Fitting a minibinder to a charged helical face of ribosome-recycling factor

A methionine lies among arginines, lysines and acidic side chains on a helical face of ribosome-recycling factor from Limosilactobacillus reuteri, a small nonpolar patch on a highly charged surface. This protein is the target for a 63-residue minibinder. Every structure and every change in binding described here is predicted by computation, and none is measured.

Target sequence: MATGKQILNEAKDKMAKSGDALRRTLADIRAGRANASLLNGVKVDYYGAPTPLNQVASITIPEARQLLVTPYDESSLDNIEKAIYAANLGLTPQNDGSAIRILIPQLTEERRKELVKDVKAELEKAKVAVRNVRREAMDDLKKGNKDGDFNDDEFHDLEKKVQTETDNGIKNLENIAADKEKELMG

Starting binder sequence: DFELPNEVSHQLLDAQYDEEPTEEGRAIYDRLSADPAFQAYIAANPDAPYAKAFRKLRARYGR

Folding the sequences together gives this model.
């Protein structure tokens, strides 16, 4: 028989994992905003070695939908451009001889609304998962109390704690989704 | 000690998180509003999870 503390800790862990899963799912939804992480996978031929782009260039965001890639070594410019094309990210670098500008296409209003709807759907799925974790934990606590593993005072205290963790888990999911929706709005 | 059937307990505790009114939420609110034992319990135990959940439903469905 799992202890009351074990039941609570398992619920906390599963709820935290639901938040992590939601973050990963929402990361796949592209917001049409410039972010240096869009270039995380780009490897540049630097003196014959594949080198992460951020080690050979500064990546800045001068405007919401523009990335600016400025090489630390001017002679690397053409290799950096080539590496960005080779990464096949659907992005078209514009080389001005000193730096590379990448314009991120703006989402249409229609596409933005569709993506917000998808975010809300994923949030609801994650909330259901957290509520299912709470159901299992409460059922286990009721069984433990009925079986005499802990008294009524312990049971009521554990119930309150599971409910508190559920409230925290739901709020965390809502914050994750709200951050993604803000990213899409703007 | 006071006890709800498991399914009723789960319906109440789930309904507190609804963002919009639902048929299920209204049904559980109406059922528990009419349950004298439940009402006595939450009056005596205002900090219990059932009492907190019911207050949220009352705010959404009550008058």
């Amino acid at each position: 028989m799992a202890t009351g503390k074990q039941i609570l800790n398992e619920a906390k862990d599963k709820m935290a994992k639901s938040g992590d899963a939601l973050r990963r799912t929402l990361a796949d939804i592209r917001a049409g905003r410039a972010n240096a992480s869009l270039l995380n996978g780009v490897k540049v031929d630097y003196y014959g070695a594949p080198t992460p782009l951020n080690q050979v260039a500064s990546i800045t965001i001068p405007e919401a939908r523009q990335l600016l890639v400025t090489p630390y070594d001017e002679s690397s410019l053409d290799n950096i451009e080539k590496a960005i094309y080779a990464a096949n990210l659907g992005l078209t670098p514009q080389n001005d001889g000193s730096a590379i500008r990448i314009l991120i296409p703006q989402l249409t209003e229609e596409r933005r609304k569709e993506l917000v709807k998808d975010v809300k759907a994923e949030l609801e799925k994650a909330k259901v998962a957290v509520r299912n974790v709470r159901r299992e934990a409460m059922d286990d606590l009721k069984k433990g109390n009925k079986d005499g593993d802990f008294n009524d005072d312990e049971f009521h205290d554990l119930e309150k704690k599971v409910q508190t963790e559920t409230d925290n888990g739901i709020k965390n999911l809502e914050n994750i989704a709200a951050d993604k929706e803000k990213e899409l709005m703007g | 000690d006071f006890e709800l059937p498991n399914e009723v307990s789960h319906q109440l505790l789930d309904a507190q998180y609804d963002e919009e009114p639902t048929e299920e939420g209204r049904a559980i609110y109406d059922r528990l509003s009419a349950d004298p034992a439940f009402q006595a319990y939450i009056a005596a135990n205002p900090d219990a999870p059932y009492a907190k959940a019911f207050r949220k439903l009352r705010a959404r469905y009550g008058r």

Each design makes replacements in the best design so far. Replacements are always in the binder, and any residue numbered above 63 belongs to the target.

The first design makes E7Q and L13Q in helix 1, removing a negative charge and a nonpolar side chain. The starting binder cannot be placed reliably on the target, so neither old residue has known partners. The design ranks worse. Its placement is also uncertain, which leaves no contacts to explain the drop, and the starting sequence stays.

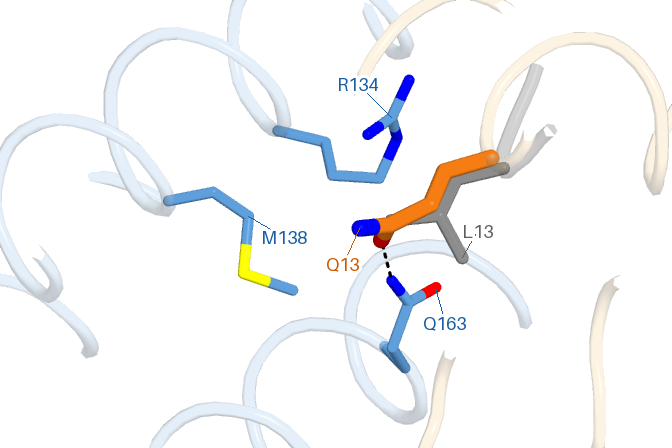
L13Q is shown with the old side chain in gray, the new one in orange, and target residues Arg134, Met138 and Gln163 in blue. Throughout, dashed lines are the polar contacts of just the one model drawn; the description keeps to bonds found in a majority of the models.

Y17D and N45H alter a helix 1 tyrosine and a loop asparagine, again without known partners. Predicted binding is stronger, and both replacements are carried forward. The binder now has a defined position: Asp17 forms a salt bridge with target Arg134, despite lying near the like charge of Asp167, and His45 grazes target His156. A carboxylate plausibly suits this arginine-rich stretch, but the credit cannot be divided between the two replacements.

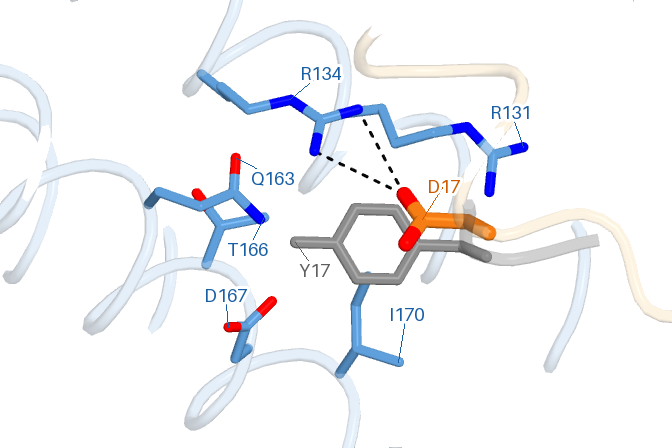
Y17D is shown with target Arg131, Arg134, Gln163, Thr166, Asp167 and Ile170.

The next design combines D1R and N6W. Binder Asp1 sits near the similarly charged target Asp152, while Asn6 hydrogen bonds to Lys142. Computed binding goes down slightly, and the pair is dropped. Arg1 finds no lasting partner, and Trp6 rests against Lys142. Binder Glu7 gains a salt bridge to Arg135 as Asp14 loses its own, and Leu13 leaves Met138, so the bulky ring may be nudging helix 1.

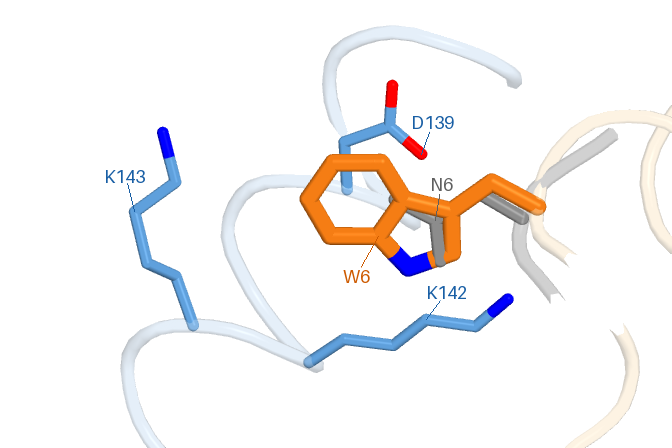
N6W is shown beside target Asp139, Lys142 and Lys143.

E3D and D35N change two loop residues that have no persistent contact with the target. The design ranks about the same and is not kept. Asp3 forms salt bridges with target Lys142 and Lys146, while Asn35 stays free. Binder Tyr41 and Asp47 gain contacts, but Ser9 loses its hydrogen bond to Lys142 and Asp14 its packing against Arg131. The gains and losses may simply cancel.

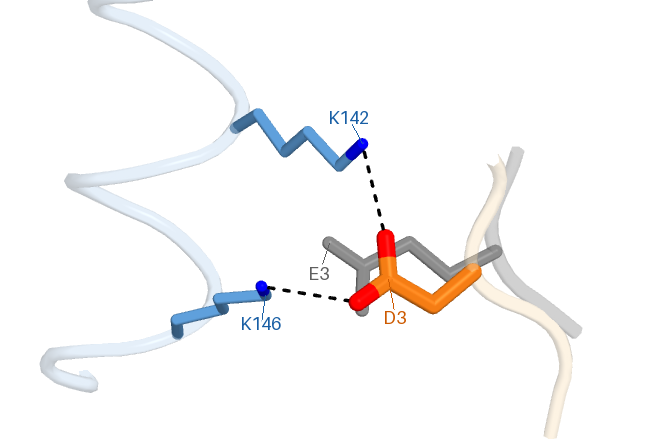
E3D is shown with target Lys142 and Lys146.

H10K, D17Y and A37E come together. Binder His10 lies against Arg135 and hydrogen bonds to Asp139, Asp17 pairs with Arg134, and Ala37 in helix 3 has no regular partner. Predicted affinity is essentially unchanged, and the design is set aside. The binder, however, is modelled in a different position, with Lys10 brushing target Ser58, Thr60 and Tyr72, Tyr17 brushing Tyr72, and Glu37 free. The tie therefore says little about what His10 and Asp17 contribute at the original site.

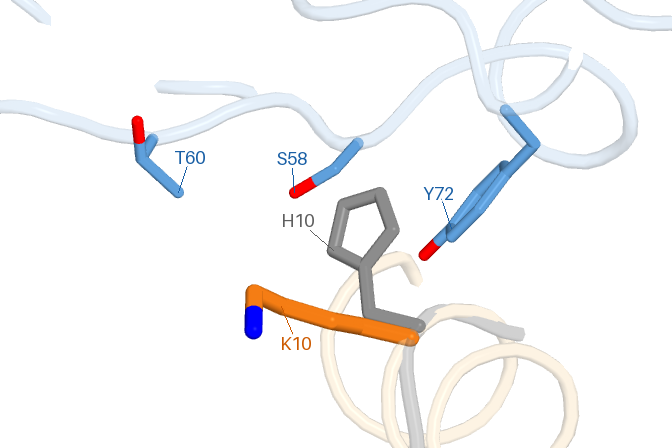
H10K is shown near target Ser58, Thr60 and Tyr72, with the old binder laid onto the new pose.

Another triple is N6E, L13W and P49D. Asn6 hydrogen bonds to target Lys142. Leu13 lies against Arg134 and Met138 and makes a backbone hydrogen bond to Arg134, while Pro49, in helix 4, nestles against Glu159, Lys160 and Gln163. Predicted binding is far weaker, and none of the three is kept. The new contacts are unknown. Tryptophan may be too large for the leucine's place, and Asp49 could be repelled by Glu159.

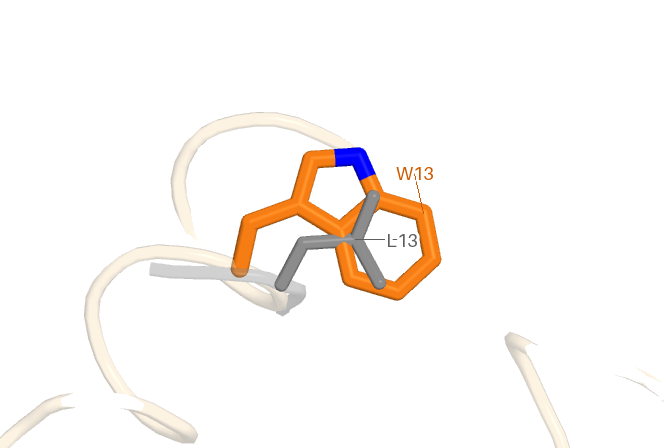
L13W is shown with the old binder laid onto the new pose and no target residue close enough to draw.

L13Y and A34R replace the same leucine, with its contacts to Arg134 and Met138, and a helix 2 alanine that does not engage the target. This design ranks far worse and is discarded. The binder no longer has a reliable placement. An aromatic ring at position 13 is the feature shared with the previous design, which suggests a poor fit there, although neither design tests it alone.

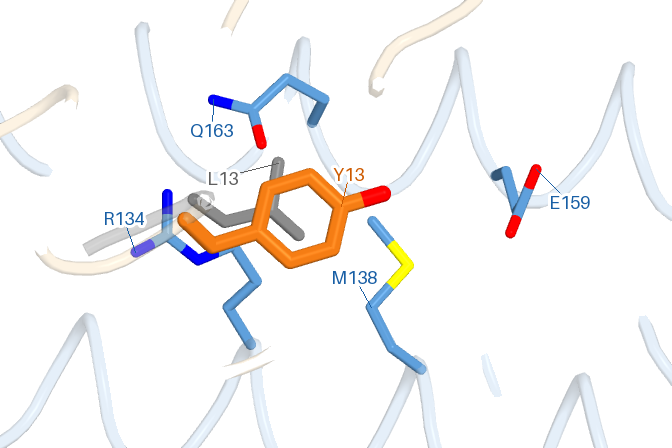
L13Y is shown with target Arg134, Met138, Glu159 and Gln163.

Y50G, made alone, removes a helix 4 side chain that hydrogen bonds to target Glu159. Computed binding hardly moves, and Tyr50 stays. Gly50 has no lasting contact and Ser9 loses its bond to Lys142, but binder Glu3, Glu7 and Asp47 pick up Lys142, Arg135 and Lys160, respectively. The tyrosine's hydrogen bond appears either to be worth little or to be easily made up elsewhere.

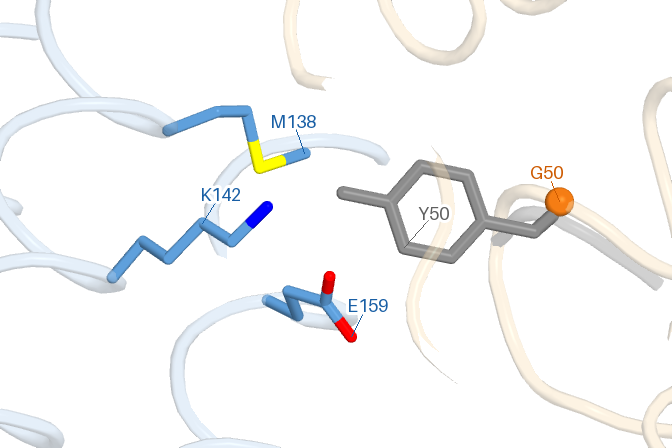
Y50G is shown with target Met138, Lys142 and Glu159.

N6D and A48S change the asparagine that hydrogen bonds to Lys142 and a loop alanine with no regular partner. Predicted affinity increases slightly, making this the best design so far. Asp6 forms a salt bridge with Lys142 but also comes near the negative Asp139. Ser48 stays free, and binder Tyr41 settles against His156. Attraction partly offset by repulsion would fit the small gain, though Ser48 may contribute indirectly.

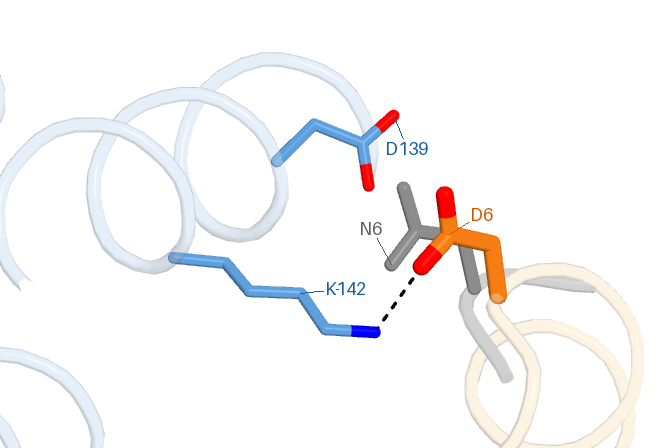
N6D is shown with target Asp139 and Lys142.

D6S then removes the charge that lies between target Lys142 and Asp139. The result is a slightly better predicted binder, and Ser6 is carried forward. The serine only skims those two residues, while binder Tyr50 gains packing against Glu159 and His45 loses it against His156. With an acid so close by, the salt bridge at position 6 seems to have offered no net benefit.

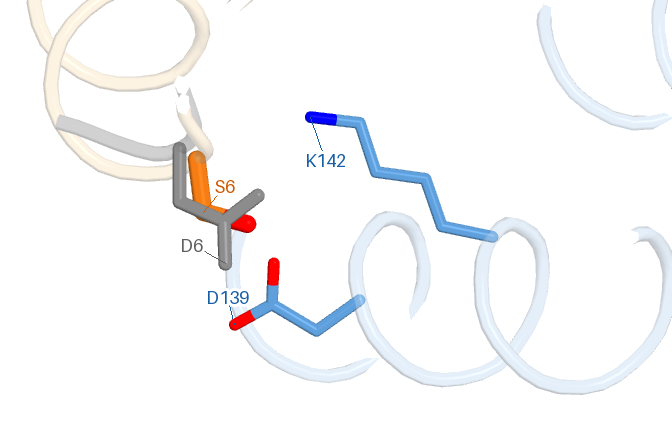
D6S is shown with target Asp139 and Lys142.

D1H replaces the terminal aspartate that sits near target Asp152. The design ranks about level, so Asp1 remains. His1 lies against Asp152 and hydrogen bonds to Asn145, and Ser6 bonds to Asp139, but binder Asp17 loses a salt bridge with Arg131. Chain ends are often mobile, which may limit the value of contacts made there.

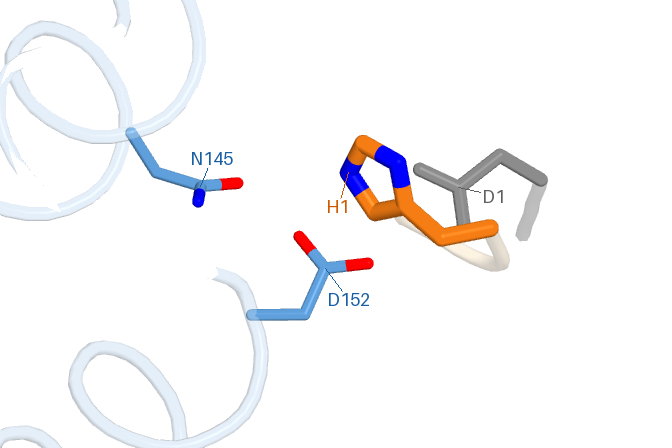
D1H is shown with target Asn145 and Asp152.

E3D returns, paired with E19K. In the best design so far, Glu3 forms a salt bridge with target Lys146, and Glu19 lies near the like charge of Glu174. Predicted binding is much the same, and neither replacement is adopted. The shorter Asp3 only grazes Lys142, and Lys19 ends up near target Lys127. Reversing the charge apparently exchanges one repulsion for another.

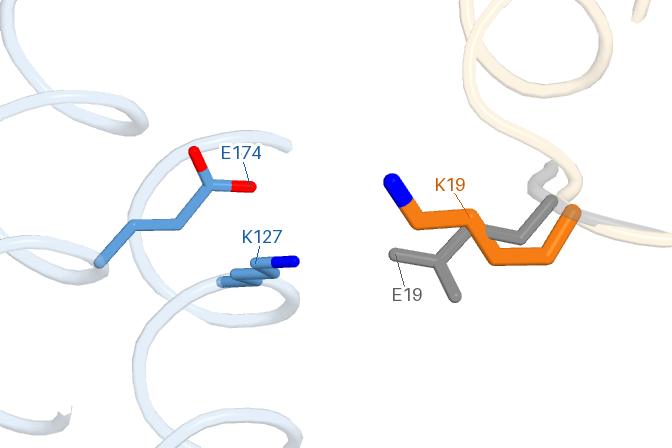
E19K is shown with target Lys127 and Glu174.

E3D is next combined with A51G, shortening the same partner of Lys146 and trimming a helix 4 alanine that has no persistent contact. Computed binding holds steady, and the design is not kept. Here Asp3 pairs with both Lys142 and Lys146, while Gly51 stays free. Binder Asp1 gains a backbone hydrogen bond to Asp152, and Ser9 loses its bond to Lys142. Either acid seems to serve at position 3, perhaps because flexible lysines can adjust.

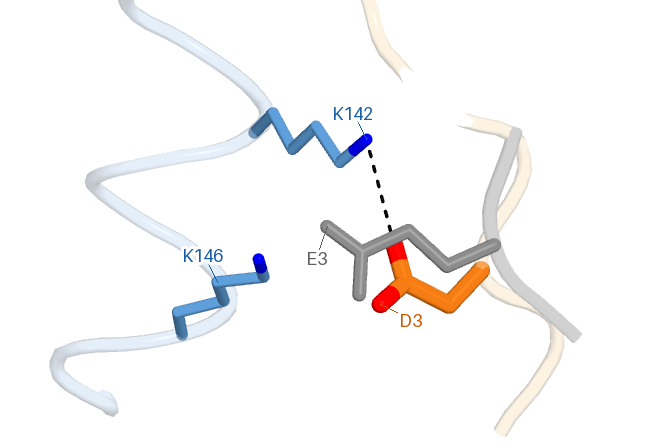
E3D is shown beside target Lys142 and Lys146.

F2L, A37S and A40R alter one residue in the N-terminal loop and two in helix 3, none in sustained contact with the target. Predicted affinity increases, and all three are carried forward. The new side chains do not engage the target either. Binder His45 regains its packing against His156, while Ser9 loses its bond to Lys142 and Tyr50 lets go of Glu159. These contacts do not clearly explain the gain, which may come from a change in the binder's own shape.

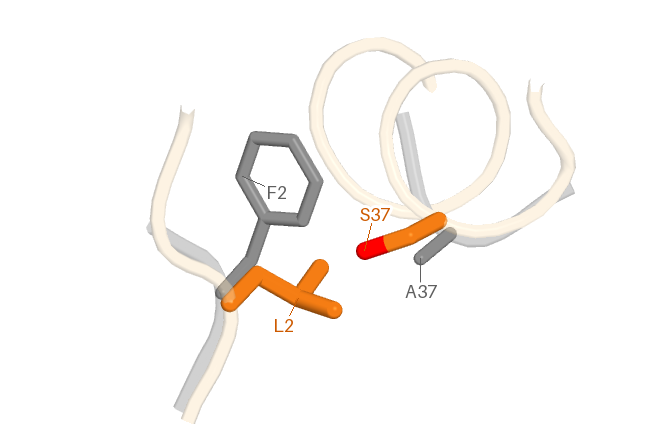
F2L and A37S are shown with no target residue close enough to draw.

S6N restores the original asparagine in place of a serine that now just brushes Asp139. Computed binding goes up, and the replacement is kept. Asn6 has no lasting target contact, but its neighbour Pro5 settles against Met138 and Lys142, while Leu13 leaves Met138. The benefit probably comes through the shape of the loop. Since earlier steps away from asparagine gave slight gains, the preference here seems to depend on the surrounding sequence.

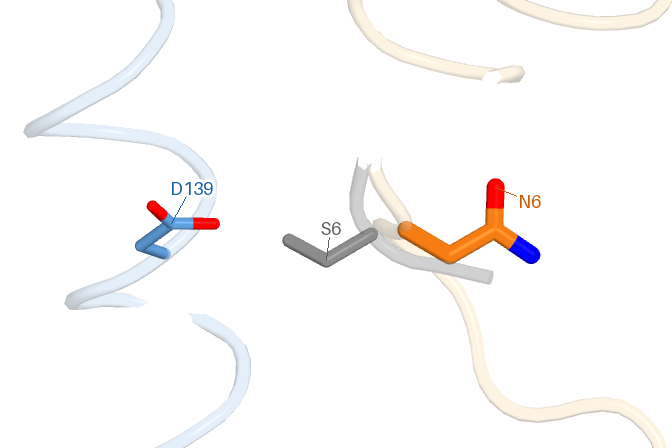
S6N is shown with target Asp139.

P5S and T22D replace that proline, which lies across target Met138, Asp139 and Lys142, and a loop threonine with no regular partner. The design is a far poorer predicted binder and is dropped. Ser5 scarcely reaches Lys142, and Asp22 is free. Binder Leu2 and Asn6 gain contacts, but Glu7 loses its salt bridge to Arg135 and Asp14 its packing against Arg131. Losing the rigid, nonpolar ring is the likelier cause, though T22D cannot be excluded.

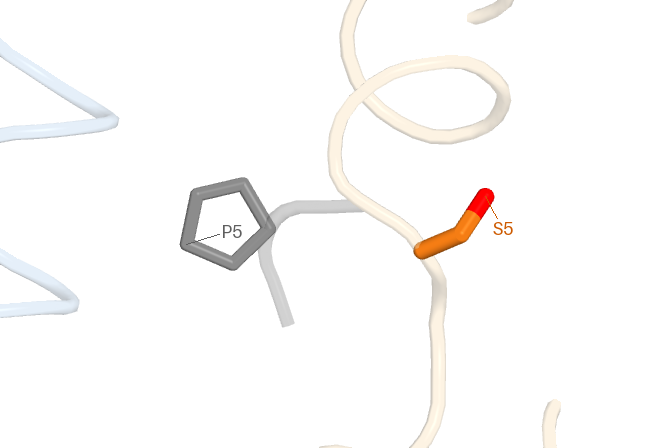
P5S is shown with the old binder laid onto the new pose and no target residue near enough to draw.

E7V, L13Y and P49K act on Glu7, which pairs with target Arg135, on Leu13, which lies against Arg134, and on Pro49, which touches Met138, Glu159, Lys160 and Gln163. Predicted affinity decreases sharply, and the best design so far stands. No dependable placement remains. Any of the three could be responsible, though the result agrees with the earlier designs that put an aromatic ring at position 13 or a charge at position 49.

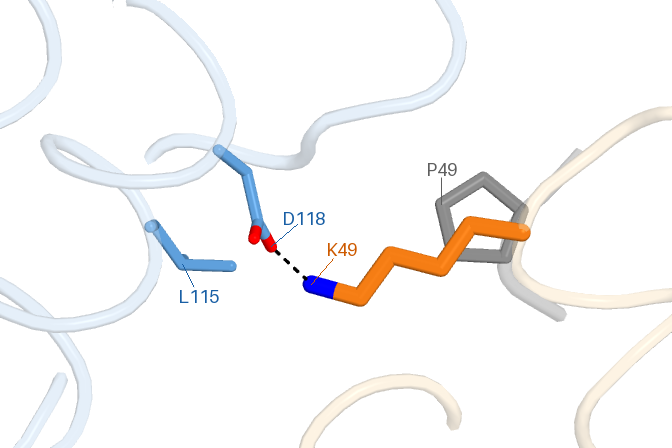
P49K is shown near target Leu115 and Asp118, with the old binder laid onto the new pose.

L4D and Q16N change residues with only light contacts, Leu4 to target Lys142 and Phe155, and Gln16 to Arg134 and Gln163. Computed binding goes down steeply, and the pair is rejected. The binder again cannot be placed with confidence. Such faint contacts do not account for so large a loss, but the leucine may help to organize the loop that presents Pro5.

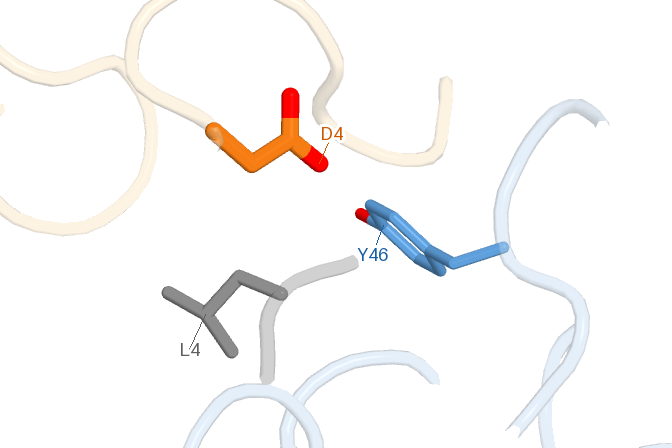
L4D is shown near target Tyr46, with the old binder laid onto the new pose.

H45N restores the starting asparagine where the histidine rests against target His156. Predicted binding is weaker, so His45 stays. Asn45 only grazes His156. Farther away, binder Leu4 and Asn6 gain hydrogen bonds, but Pro5 loses its packing against Met138 and Lys142, and Glu7 its salt bridge to Arg135. This single replacement shows that the predictions prefer histidine here, probably because its ring helps to seat the whole binder.

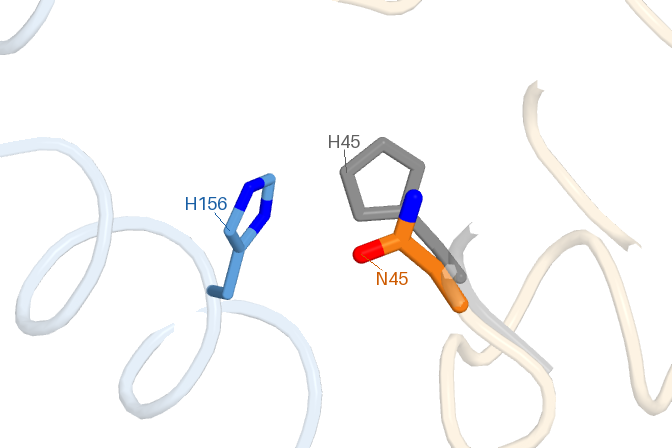
H45N is shown with target His156.

The best design overall is the one produced by S6N. It differs from the start by F2L, Y17D, A37S, A40R, N45H and A48S and ranks far better, although its predicted interface is only moderately confident.

Final binder sequence: DLELPNEVSHQLLDAQDDEEPTEEGRAIYDRLSADPSFQRYIAAHPDSPYAKAFRKLRARYGR

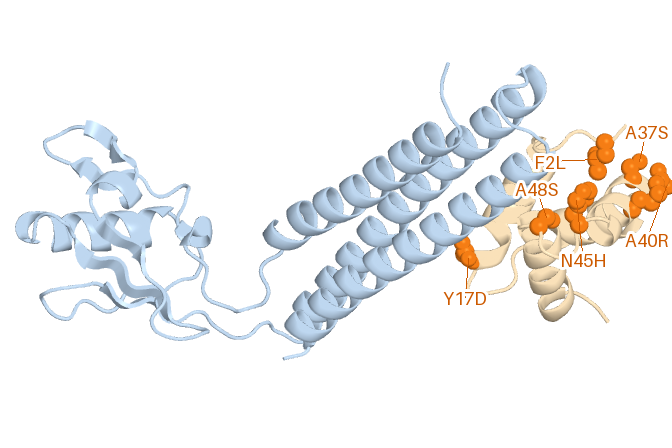
The final complex is shown with the target in pale blue, the binder in pale orange, and the side chains that differ from the start as orange spheres.

On this target, the predictions favor compact nonpolar side chains surrounded by acids. Binder Pro5 and Pro49 both lie against target Met138, and Leu13 lies against Arg134. Histidine at position 45 meets His156 and is supported by a single replacement, while His10 engages Arg135 and Asp139. Among the binder's acids, Glu7 and Asp14 pair with Arg135, Asp14 also with Arg134, Asp47 with Lys160, and Glu3 with Lys146, where aspartate does about as well. Asparagine is preferred to serine at position 6 in the final setting, apparently for its effect on the loop.

The predictions disfavor designs that put an aromatic or polar residue at position 13, replace either proline, or combine an acid at position 4 with a shorter side chain at 16, though all of this evidence comes from grouped replacements. Extra polar contacts at the edge of the site bring little predicted gain, and a new charge is best judged against all its neighbours, since the target's acids and bases lie side by side.